The target is a nuclear transport factor 2 family protein from Alphaproteobacteria.

Target sequence (its residues carry no prefix below): MFVSRTNQVRGEEWKVLLQKIADKILISELLSGYCRMLDTMALNEVDAYFTEDCVVEFGPDARLNACGSADLAEKLSRLWRWRRTAHHLSNVEVQLLGDNRASAMSYVLAWHQRDDGTTAILYGLYRDALIGTAKGWRIYHRRQEMNGSEPAFPIGIFPAERRPPPPGWTVPEHLKA

Starting antibody Fv (heavy chain H: and light chain L:, each numbered sequentially): VH: EVQLQQSGAELVKAGASVKLSCPASGLKFKDADMHWVKQRPEQGLEWIGRIRVKDLDTKFDPKFQGKATITADTSSNTAYLQLSSLTSEDTAVYYCARLARAPSDYWGQGTTLTVSS VL: DIQMTQSSSSFSVSLGDRVTITCKATEDINIFFAWYQQKPGSAPRLLISGISFRLTGVPSRFSGSGSGKDYTLSITSLQTEDVATYYCQQDFPIPITFGGGTKLEIK

This is the structural model for those sequences.
Amino acid sequence: MFVSRTNQVRGEEWKVLLQKIADKILISELLSGYCRMLDTMALNEVDAYFTEDCVVEFGPDARLNACGSADLAEKLSRLWRWRRTAHHLSNVEVQLLGDNRASAMSYVLAWHQRDDGTTAILYGLYRDALIGTAKGWRIYHRRQEMNGSEPAFPIGIFPAERRPPPPGWTVPEHLKA
Amino acid sequence: EVQLQQSGAELVKAGASVKLSCPASGLKFKDADMHWVKQRPEQGLEWIGRIRVKDLDTKFDPKFQGKATITADTSSNTAYLQLSSLTSEDTAVYYCARLARAPSDYWGQGTTLTVSS
Amino acid sequence: DIQMTQSSSSFSVSLGDRVTITCKATEDINIFFAWYQQKPGSAPRLLISGISFRLTGVPSRFSGSGSGKDYTLSITSLQTEDVATYYCQQDFPIPITFGGGTKLEIK
Repeated sequence: MFVSRTNQVRGEEWKVLLQKIADKILISELLSGYCRMLDTMALNEVDAYFTEDCVVEFGPDARLNACGSADLAEKLSRLWRWRRTAHHLSNVEVQLLGDNRASAMSYVLAWHQRDDGTTAILYGLYRDALIGTAKGWRIYHRRQEMNGSEPAFPIGIFPAERRPPPPGWTVPEHLKA
Repeated sequence: EVQLQQSGAELVKAGASVKLSCPASGLKFKDADMHWVKQRPEQGLEWIGRIRVKDLDTKFDPKFQGKATITADTSSNTAYLQLSSLTSEDTAVYYCARLARAPSDYWGQGTTLTVSS
Repeated sequence: DIQMTQSSSSFSVSLGDRVTITCKATEDINIFFAWYQQKPGSAPRLLISGISFRLTGVPSRFSGSGSGKDYTLSITSLQTEDVATYYCQQDFPIPITFGGGTKLEIK
């Protein structure tokens, strides 16, 4: 009894740990798969990544933002103004929150090319709230933010937060242009 | 159109129990999370708890454990809040709500509960 | 449990004013946030889902912002119908918590 109960407790703890590791991997793959969906413009697959009733925020102009996965697919069609795109995901941080919920933060480097061959690069990030469904993890709320772009990006994306210098800070003398 | 038509005002003696109802229409009730929120006169909002109707799982703010019971009846698409051992601190408006990020949340009109000595 | 603090319980305002309402959480809550409006005698109404998403029918003079523990609701060019009490909310994890509310009153 003593040994059997101890082994059963270890087995249950191990199953919980393995499920947590699997969930973090599955969420990371979901986020990467969205980038592939965008680059192929497979917009009919949005429901594989987002809930039907999702909210997606791109910027302060409400016309950019989406309410529901069908609306999201329509709003993402604006990417056809680019001849090609490449979305590279990095700096992925996943937090499992219990009650079938998770959050994630990830960086996205998004290269865009126009028909005339000129390019724009977006340095952005995604802040995601996720829920586990019968079909797997899905994003139910995404906020996209921007650290910057090269050159100026043609749509207004929310600026990522960057703390200002403390009062009295100045450029070190050896770094002044 | 989603509607949460809550039951009418209640006047109940201290020490008794009461069961408030929230019939819902215009939504997939079996897929809903139904929430209850308390608001005492001229006070803020307090979340009591919620029921996930699919599997009837409930969660409560610890302050309401032992005070509140939340149930749902899928045959009538109705959520219920039962409050026990009533005191004057239970005098409040009680809202049921289907809280969601989008396209919108939905709230009932509130049920006023008055607890008399 | 996460606590939400609105430092001002009321503001005296004039029509046309720019009003800023603040809310501070005890923990980083990221996008698990919302703003509600409540008029006397009515149920609360969701205004801002997450940090800045305005719901359908919410006038463009309302905007939300913030990150980490600190969030704001701004109203540009205040109208008479904006006189109400405003609550911030953390909607996950459970228990869900609301700020104490900030009431706008006309001078």

Every structure and binding outcome here comes from computation rather than experiment.

## Mutant 1: CDR-L1 and CDR-L3

Does L:N30Q/L:I94L leave the predicted binding of the starting design unchanged?

Result: No, predicted binding goes up. L:Asn30 only grazes Arg127, while the longer glutamine brushes Gln95 and Ser103 instead. Position L:94 stays in marginal contact with Asp99, and H:Pro103 newly settles against Cys67. These small shifts offer no clear explanation, and neither replacement can be credited alone. Both are carried forward, making this mutant the current lead.

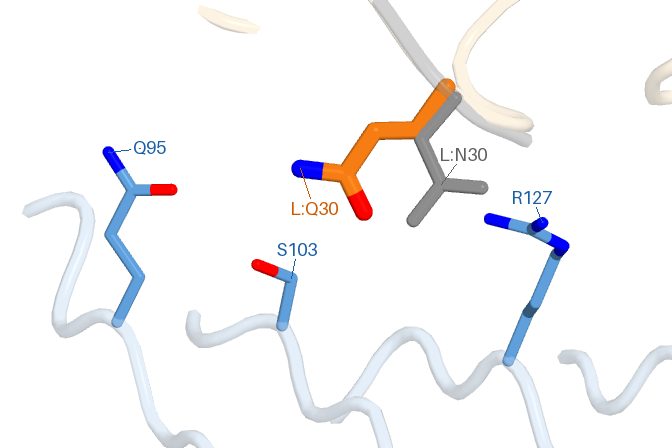
L:N30Q near Gln95, Ser103 and Arg127, with the old side chain in gray, the new one in orange and target residues in blue. Here and below, any dashes link polar atoms that lie close in one sampled model; only those that persist from model to model count as bonds in the text.

## Mutant 2: CDR-L2, position 50

Can you tell whether L:G50D affects predicted binding to the target?

Result: It seems to: predicted binding weakens sharply. L:Gly50 lies at the edge of contact with His141, and with aspartate there the complex cannot be modelled reliably. A charged side chain may not fit where glycine has none, or the loop may need glycine's backbone freedom. Glycine stays.

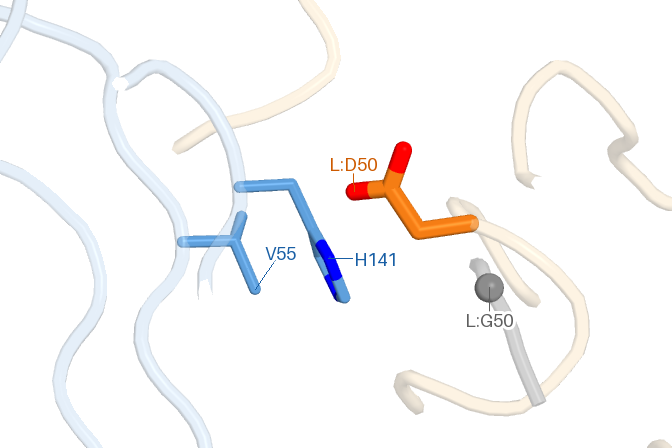
L:G50D with the target's Val55 and His141.

## Mutant 3: CDR-H3, position 103

Is H:P103L expected to hurt binding?

Result: No, it is predicted to help. H:Pro103 rests against Cys67, and leucine keeps that contact while also reaching Asp53 and Val55. A longer nonpolar side chain plausibly covers this partly hydrophobic patch better than proline's compact ring. The mutant becomes the current lead.

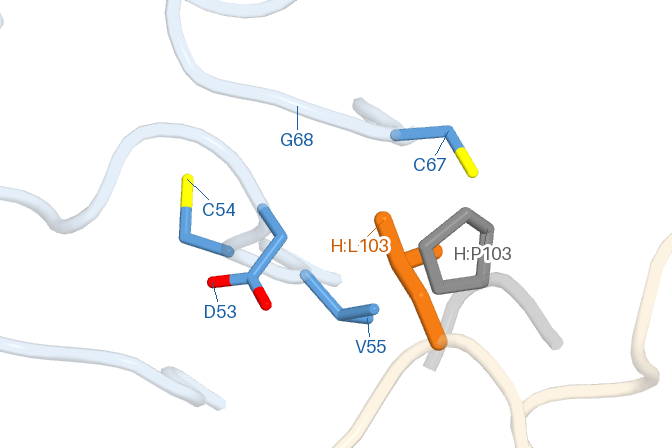
H:P103L beside the target's Asp53, Val55 and Cys67.

## Mutant 4: CDR-L2, position 52

What is your verdict on L:S52K: a help, a hindrance or neither for predicted binding?

Result: A large hindrance, as modelled. L:Ser52 hydrogen-bonds to both Glu57 and Arg143, whereas the lysine mutant yields no trustworthy binding arrangement. Lysine could in principle pair with Glu57, but it is probably too long for this spot and would bring positive charge near Arg143. Serine stays.

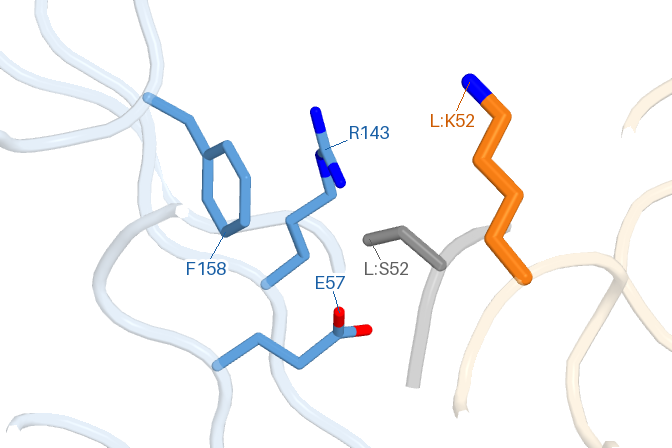
L:S52K among the target's Glu57, Arg143 and Phe158.

## Mutant 5: CDR-H2 and the light-chain framework

Does H:R50Y/L:S49K leave predicted binding unchanged?

Result: Yes, it is about the same. H:Arg50 forms a salt bridge with Asp99, and tyrosine instead lies against that aspartate and hydrogen-bonds to it. Framework position L:49 skims His141 as either serine or lysine, while L:Gln30 gains a hydrogen bond to Arg127. The salt bridge looks replaceable, although the two replacements could be offsetting each other. Neither is kept.

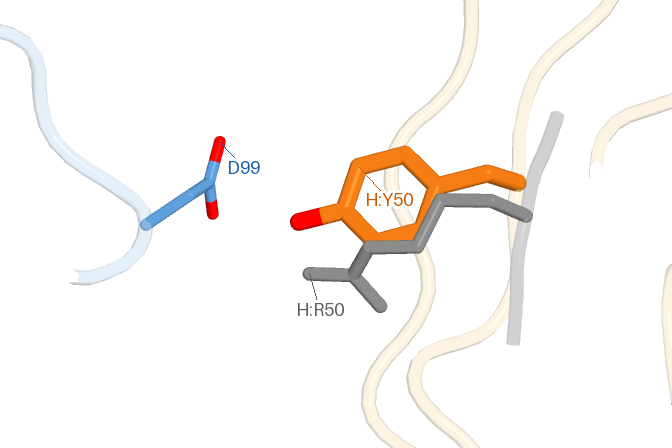
H:R50Y next to the target's Asp99.

## Mutant 6: CDR-L2, position 52

Would you say L:S52Y affects how the antibody is predicted to bind?

Result: It seems to: predicted binding is far weaker. Tyrosine leans on Arg143 but loses serine's hydrogen bonds to Glu57 and Arg143. L:Ile31 also comes away from Arg127, Asp128 and Arg143, suggesting that the bulky ring displaces the neighboring loop. Together with the lysine mutant, this points to a need for a small side chain, since a hydroxyl on a large one does not suffice. The current lead keeps serine.

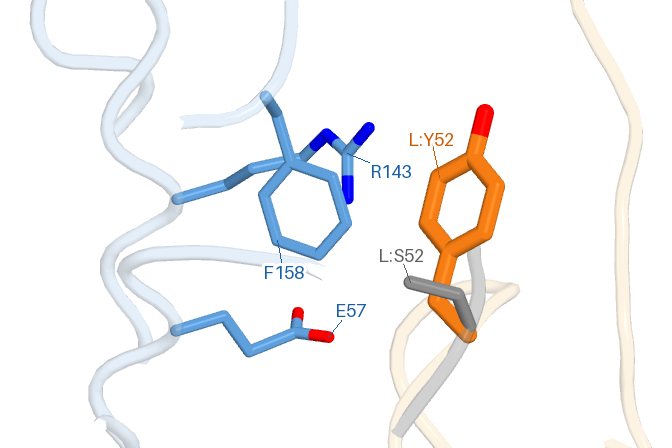
L:S52Y with the target's Glu57, Arg143 and Phe158.

## Mutant 7: CDR-L1, position 32

Does L:F32Q hurt predicted binding?

Result: No, predicted binding is essentially unchanged. L:Phe32 sits against Leu97, Ser103 and Ala129; glutamine retains only Leu97 of these but adds a hydrogen bond to Tyr140. Elsewhere, L:Pro93 meets Leu97, the H:Arg52 salt bridge to Asp99 disappears, and L:Ile31 leaves Arg143. The gains may balance the losses, so an aromatic ring does not appear essential here. The replacement is not carried forward.

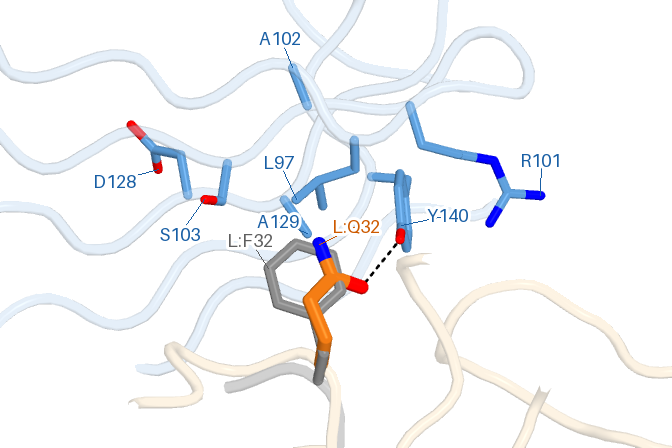
L:F32Q near the target's Leu97, Ser103, Ala129 and Tyr140.

## Mutant 8: CDR-H2, position 52

How would you judge H:R52D for predicted binding: help, hindrance or neither?

Result: Neither, really, according to the prediction. H:Arg52 forms a salt bridge with Asp99, while aspartate makes no lasting contact with the target. That even a charge reversal is tolerated suggests this bridge contributes little, perhaps because water screens it or because H:Arg50 can still pair with Asp99. The current lead is unchanged.

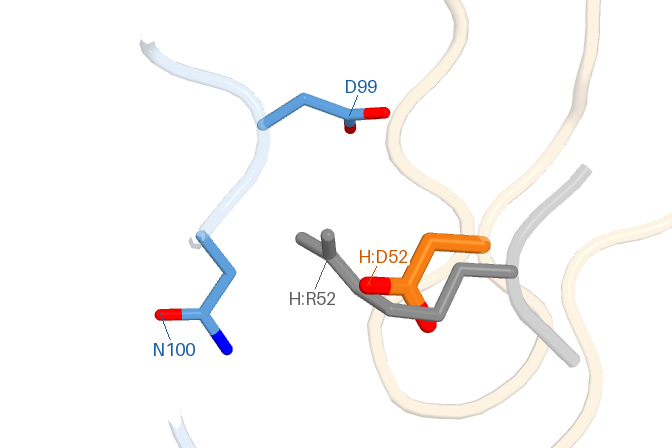
H:R52D near the target's Asp99 and Asn100.

## Mutant 9: CDR-L1, position 31

Is predicted binding the same after L:I31L?

Result: No, predicted binding goes down. L:Ile31 nestles among Arg127, Asp128, Ala129, His141 and Arg143, and leucine loses touch with Arg127 and Ala129. The two side chains are equally large and both nonpolar, so shape is the likely cause. Isoleucine branches closer to the backbone, which seems to suit this stretch of the target's strands. Isoleucine stays.

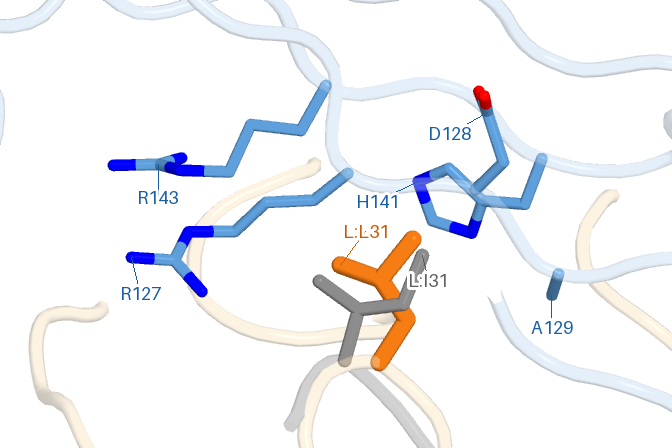
L:I31L among the target's Arg127, Asp128, Ala129, His141 and Arg143.

## Mutant 10: CDR-L2, position 51

Can you tell whether L:I51L changes predicted binding?

Result: It doesn't appear to; the prediction is much the same. Isoleucine and leucine both lie against Arg143, whose long side chain offers some nonpolar surface. This simple contact seems less sensitive to branching than the close fit around L:Ile31. With nothing gained, the replacement is dropped.

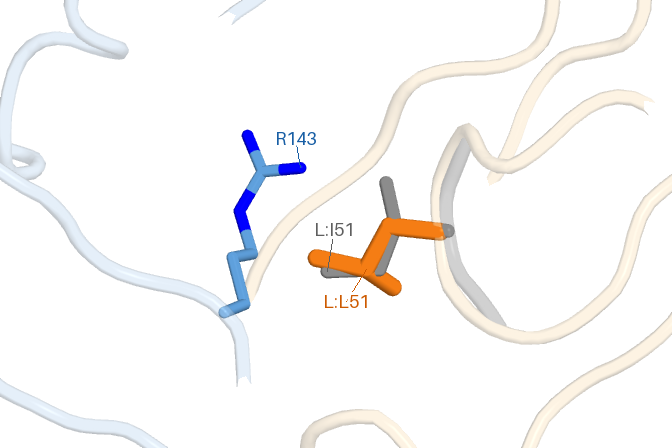
L:I51L beside the target's Arg143.

## Mutant 11: CDR-L2, position 53

Is L:F53W predicted to hurt binding?

Result: No, modelled binding holds about level. Like L:Phe53, tryptophan covers Val55, Glu57 and Cys67 and makes a backbone hydrogen bond to Glu57. CDR-H3 adjusts: H:Leu103 trades Cys67 for Tyr140 and His141, and H:Ala102 leaves Val55. The site apparently accommodates a larger ring without benefiting from it, and phenylalanine is retained.

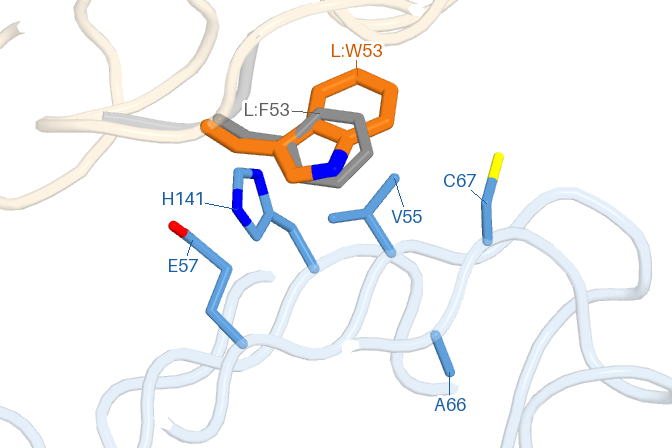
L:F53W near the target's Val55, Glu57 and Cys67.

## Mutant 12: CDR-H3, position 103

What is your verdict on H:L103I: does it help predicted binding, hinder it or neither?

Result: Neither, in the prediction. Isoleucine keeps leucine's contacts with Asp53 and Cys67 but no longer reaches Val55. That contact alone is therefore unlikely to explain leucine's advantage over proline. The nonpolar bulk the two isomers share, or release from proline's backbone constraint, is a better candidate. Leucine stays in the current lead.

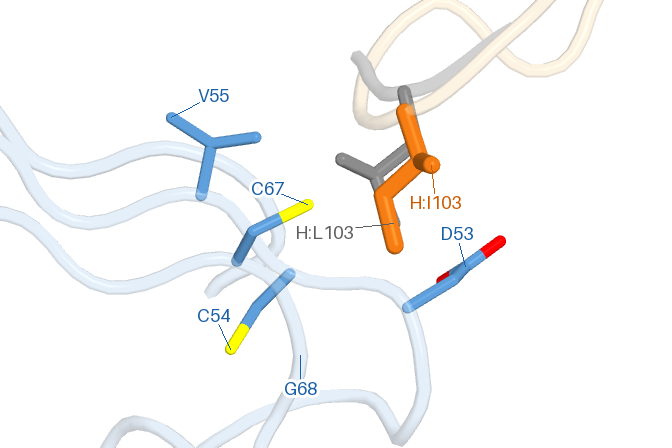
H:L103I beside the target's Asp53, Val55 and Cys67.

## Mutant 13: CDR-L2, position 53

Does L:F53L leave predicted binding unchanged?

Result: No, predicted binding drops steeply. Leucine still touches Val55 and Glu57, but phenylalanine's contact with Cys67 and its backbone hydrogen bond to Glu57 are both gone. Since tryptophan preserves them, a broad aromatic ring probably both covers the patch and holds the backbone in position. Hydrophobicity alone seems insufficient, and the replacement is discarded.

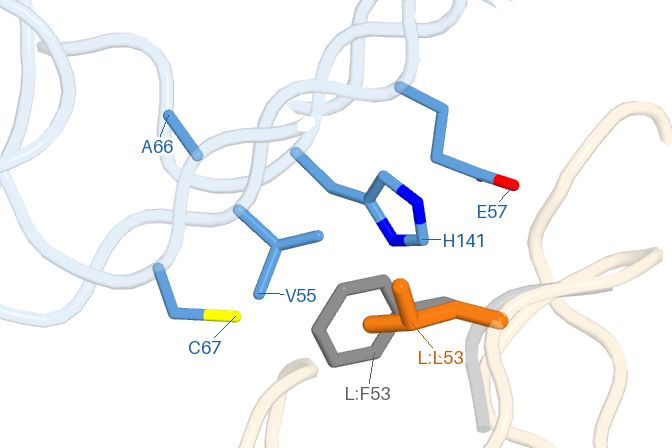
L:F53L with the target's Val55, Glu57 and Cys67.

## Mutant 14: CDR-L3, position 93

Would you say L:P93R affects predicted binding?

Result: It seems to: predicted binding improves. L:Pro93 only just reaches the target's Arg101, and arginine makes a similarly faint contact with Gln95. These contacts do not explain the gain. Removing proline may let the loop sit more comfortably, but that is conjecture. This mutant becomes the current lead.

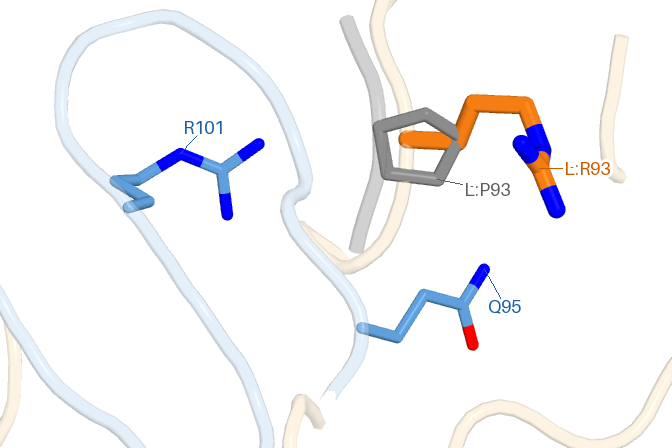
L:P93R near the target's Gln95 and Arg101.

## Mutant 15: CDR-L2, position 51

Does L:I51D hurt predicted binding?

Result: Yes, it is predicted to hurt. Aspartate stays against Arg143, as isoleucine does, and even adds a salt bridge to it. However, it also lies close to the like charge of Glu145, and H:Arg101 loses its contact with Ile131. Repulsion and the cost of stripping water from a carboxylate may outweigh the new bridge, penalties that neither isoleucine nor leucine pays. Isoleucine stays.

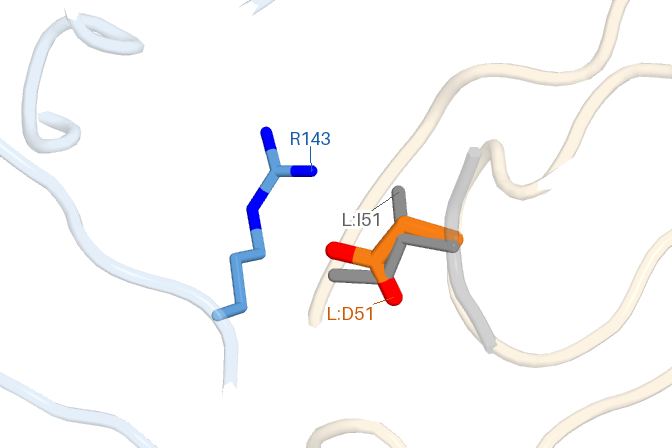
L:I51D next to the target's Arg143.

## The final design

The best design overall carries H:P103L/L:N30Q/L:P93R/L:I94L. It is predicted to bind far better than the starting antibody, and its interface is modelled with confidence.

Final sequence: VH: EVQLQQSGAELVKAGASVKLSCPASGLKFKDADMHWVKQRPEQGLEWIGRIRVKDLDTKFDPKFQGKATITADTSSNTAYLQLSSLTSEDTAVYYCARLARALSDYWGQGTTLTVSS VL: DIQMTQSSSSFSVSLGDRVTITCKATEDIQIFFAWYQQKPGSAPRLLISGISFRLTGVPSRFSGSGSGKDYTLSITSLQTEDVATYYCQQDFRLPITFGGGTKLEIK

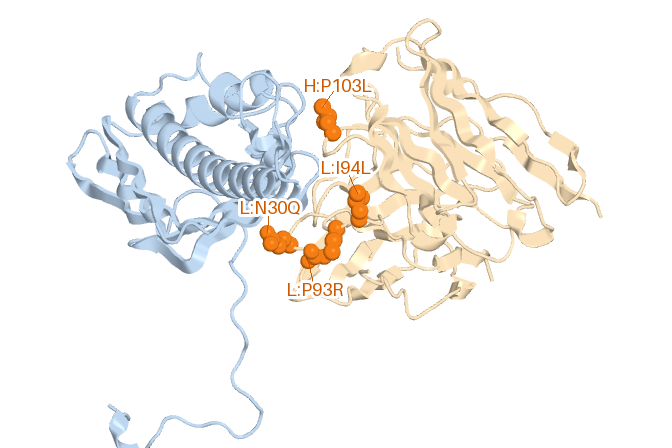
The whole final complex, with the target in pale blue, the binder in pale orange and the side chains that differ from the start as orange spheres.

## What this target wants from a binder

The predictions favor a close fit against the target's strands, with CDR-L2 especially sensitive. They favor glycine at L:50, a small hydrogen-bonding serine at L:52 for Glu57 and Arg143, and phenylalanine or tryptophan at L:53 over Val55, Glu57 and Cys67. Isoleucine is preferred at L:31, against Arg127, Asp128, His141 and Arg143, while either isoleucine or leucine serves at L:51.

In CDR-H3, leucine or isoleucine at H:103 suits the patch around Asp53 and Cys67. Arginine is favored over proline at L:93 for reasons that remain unclear, and L:Gln30 and L:Leu94 are supported only as a pair. There is more latitude at L:32, where glutamine can stand in for phenylalanine, and in the CDR-H2 salt bridges to Asp99.

The predictions argue against aspartate at L:50 or L:51, long or bulky side chains at L:52, and leucine at L:31 or L:53. On this surface, they reward preserving shape and well-placed hydrogen bonds more than adding a salt bridge.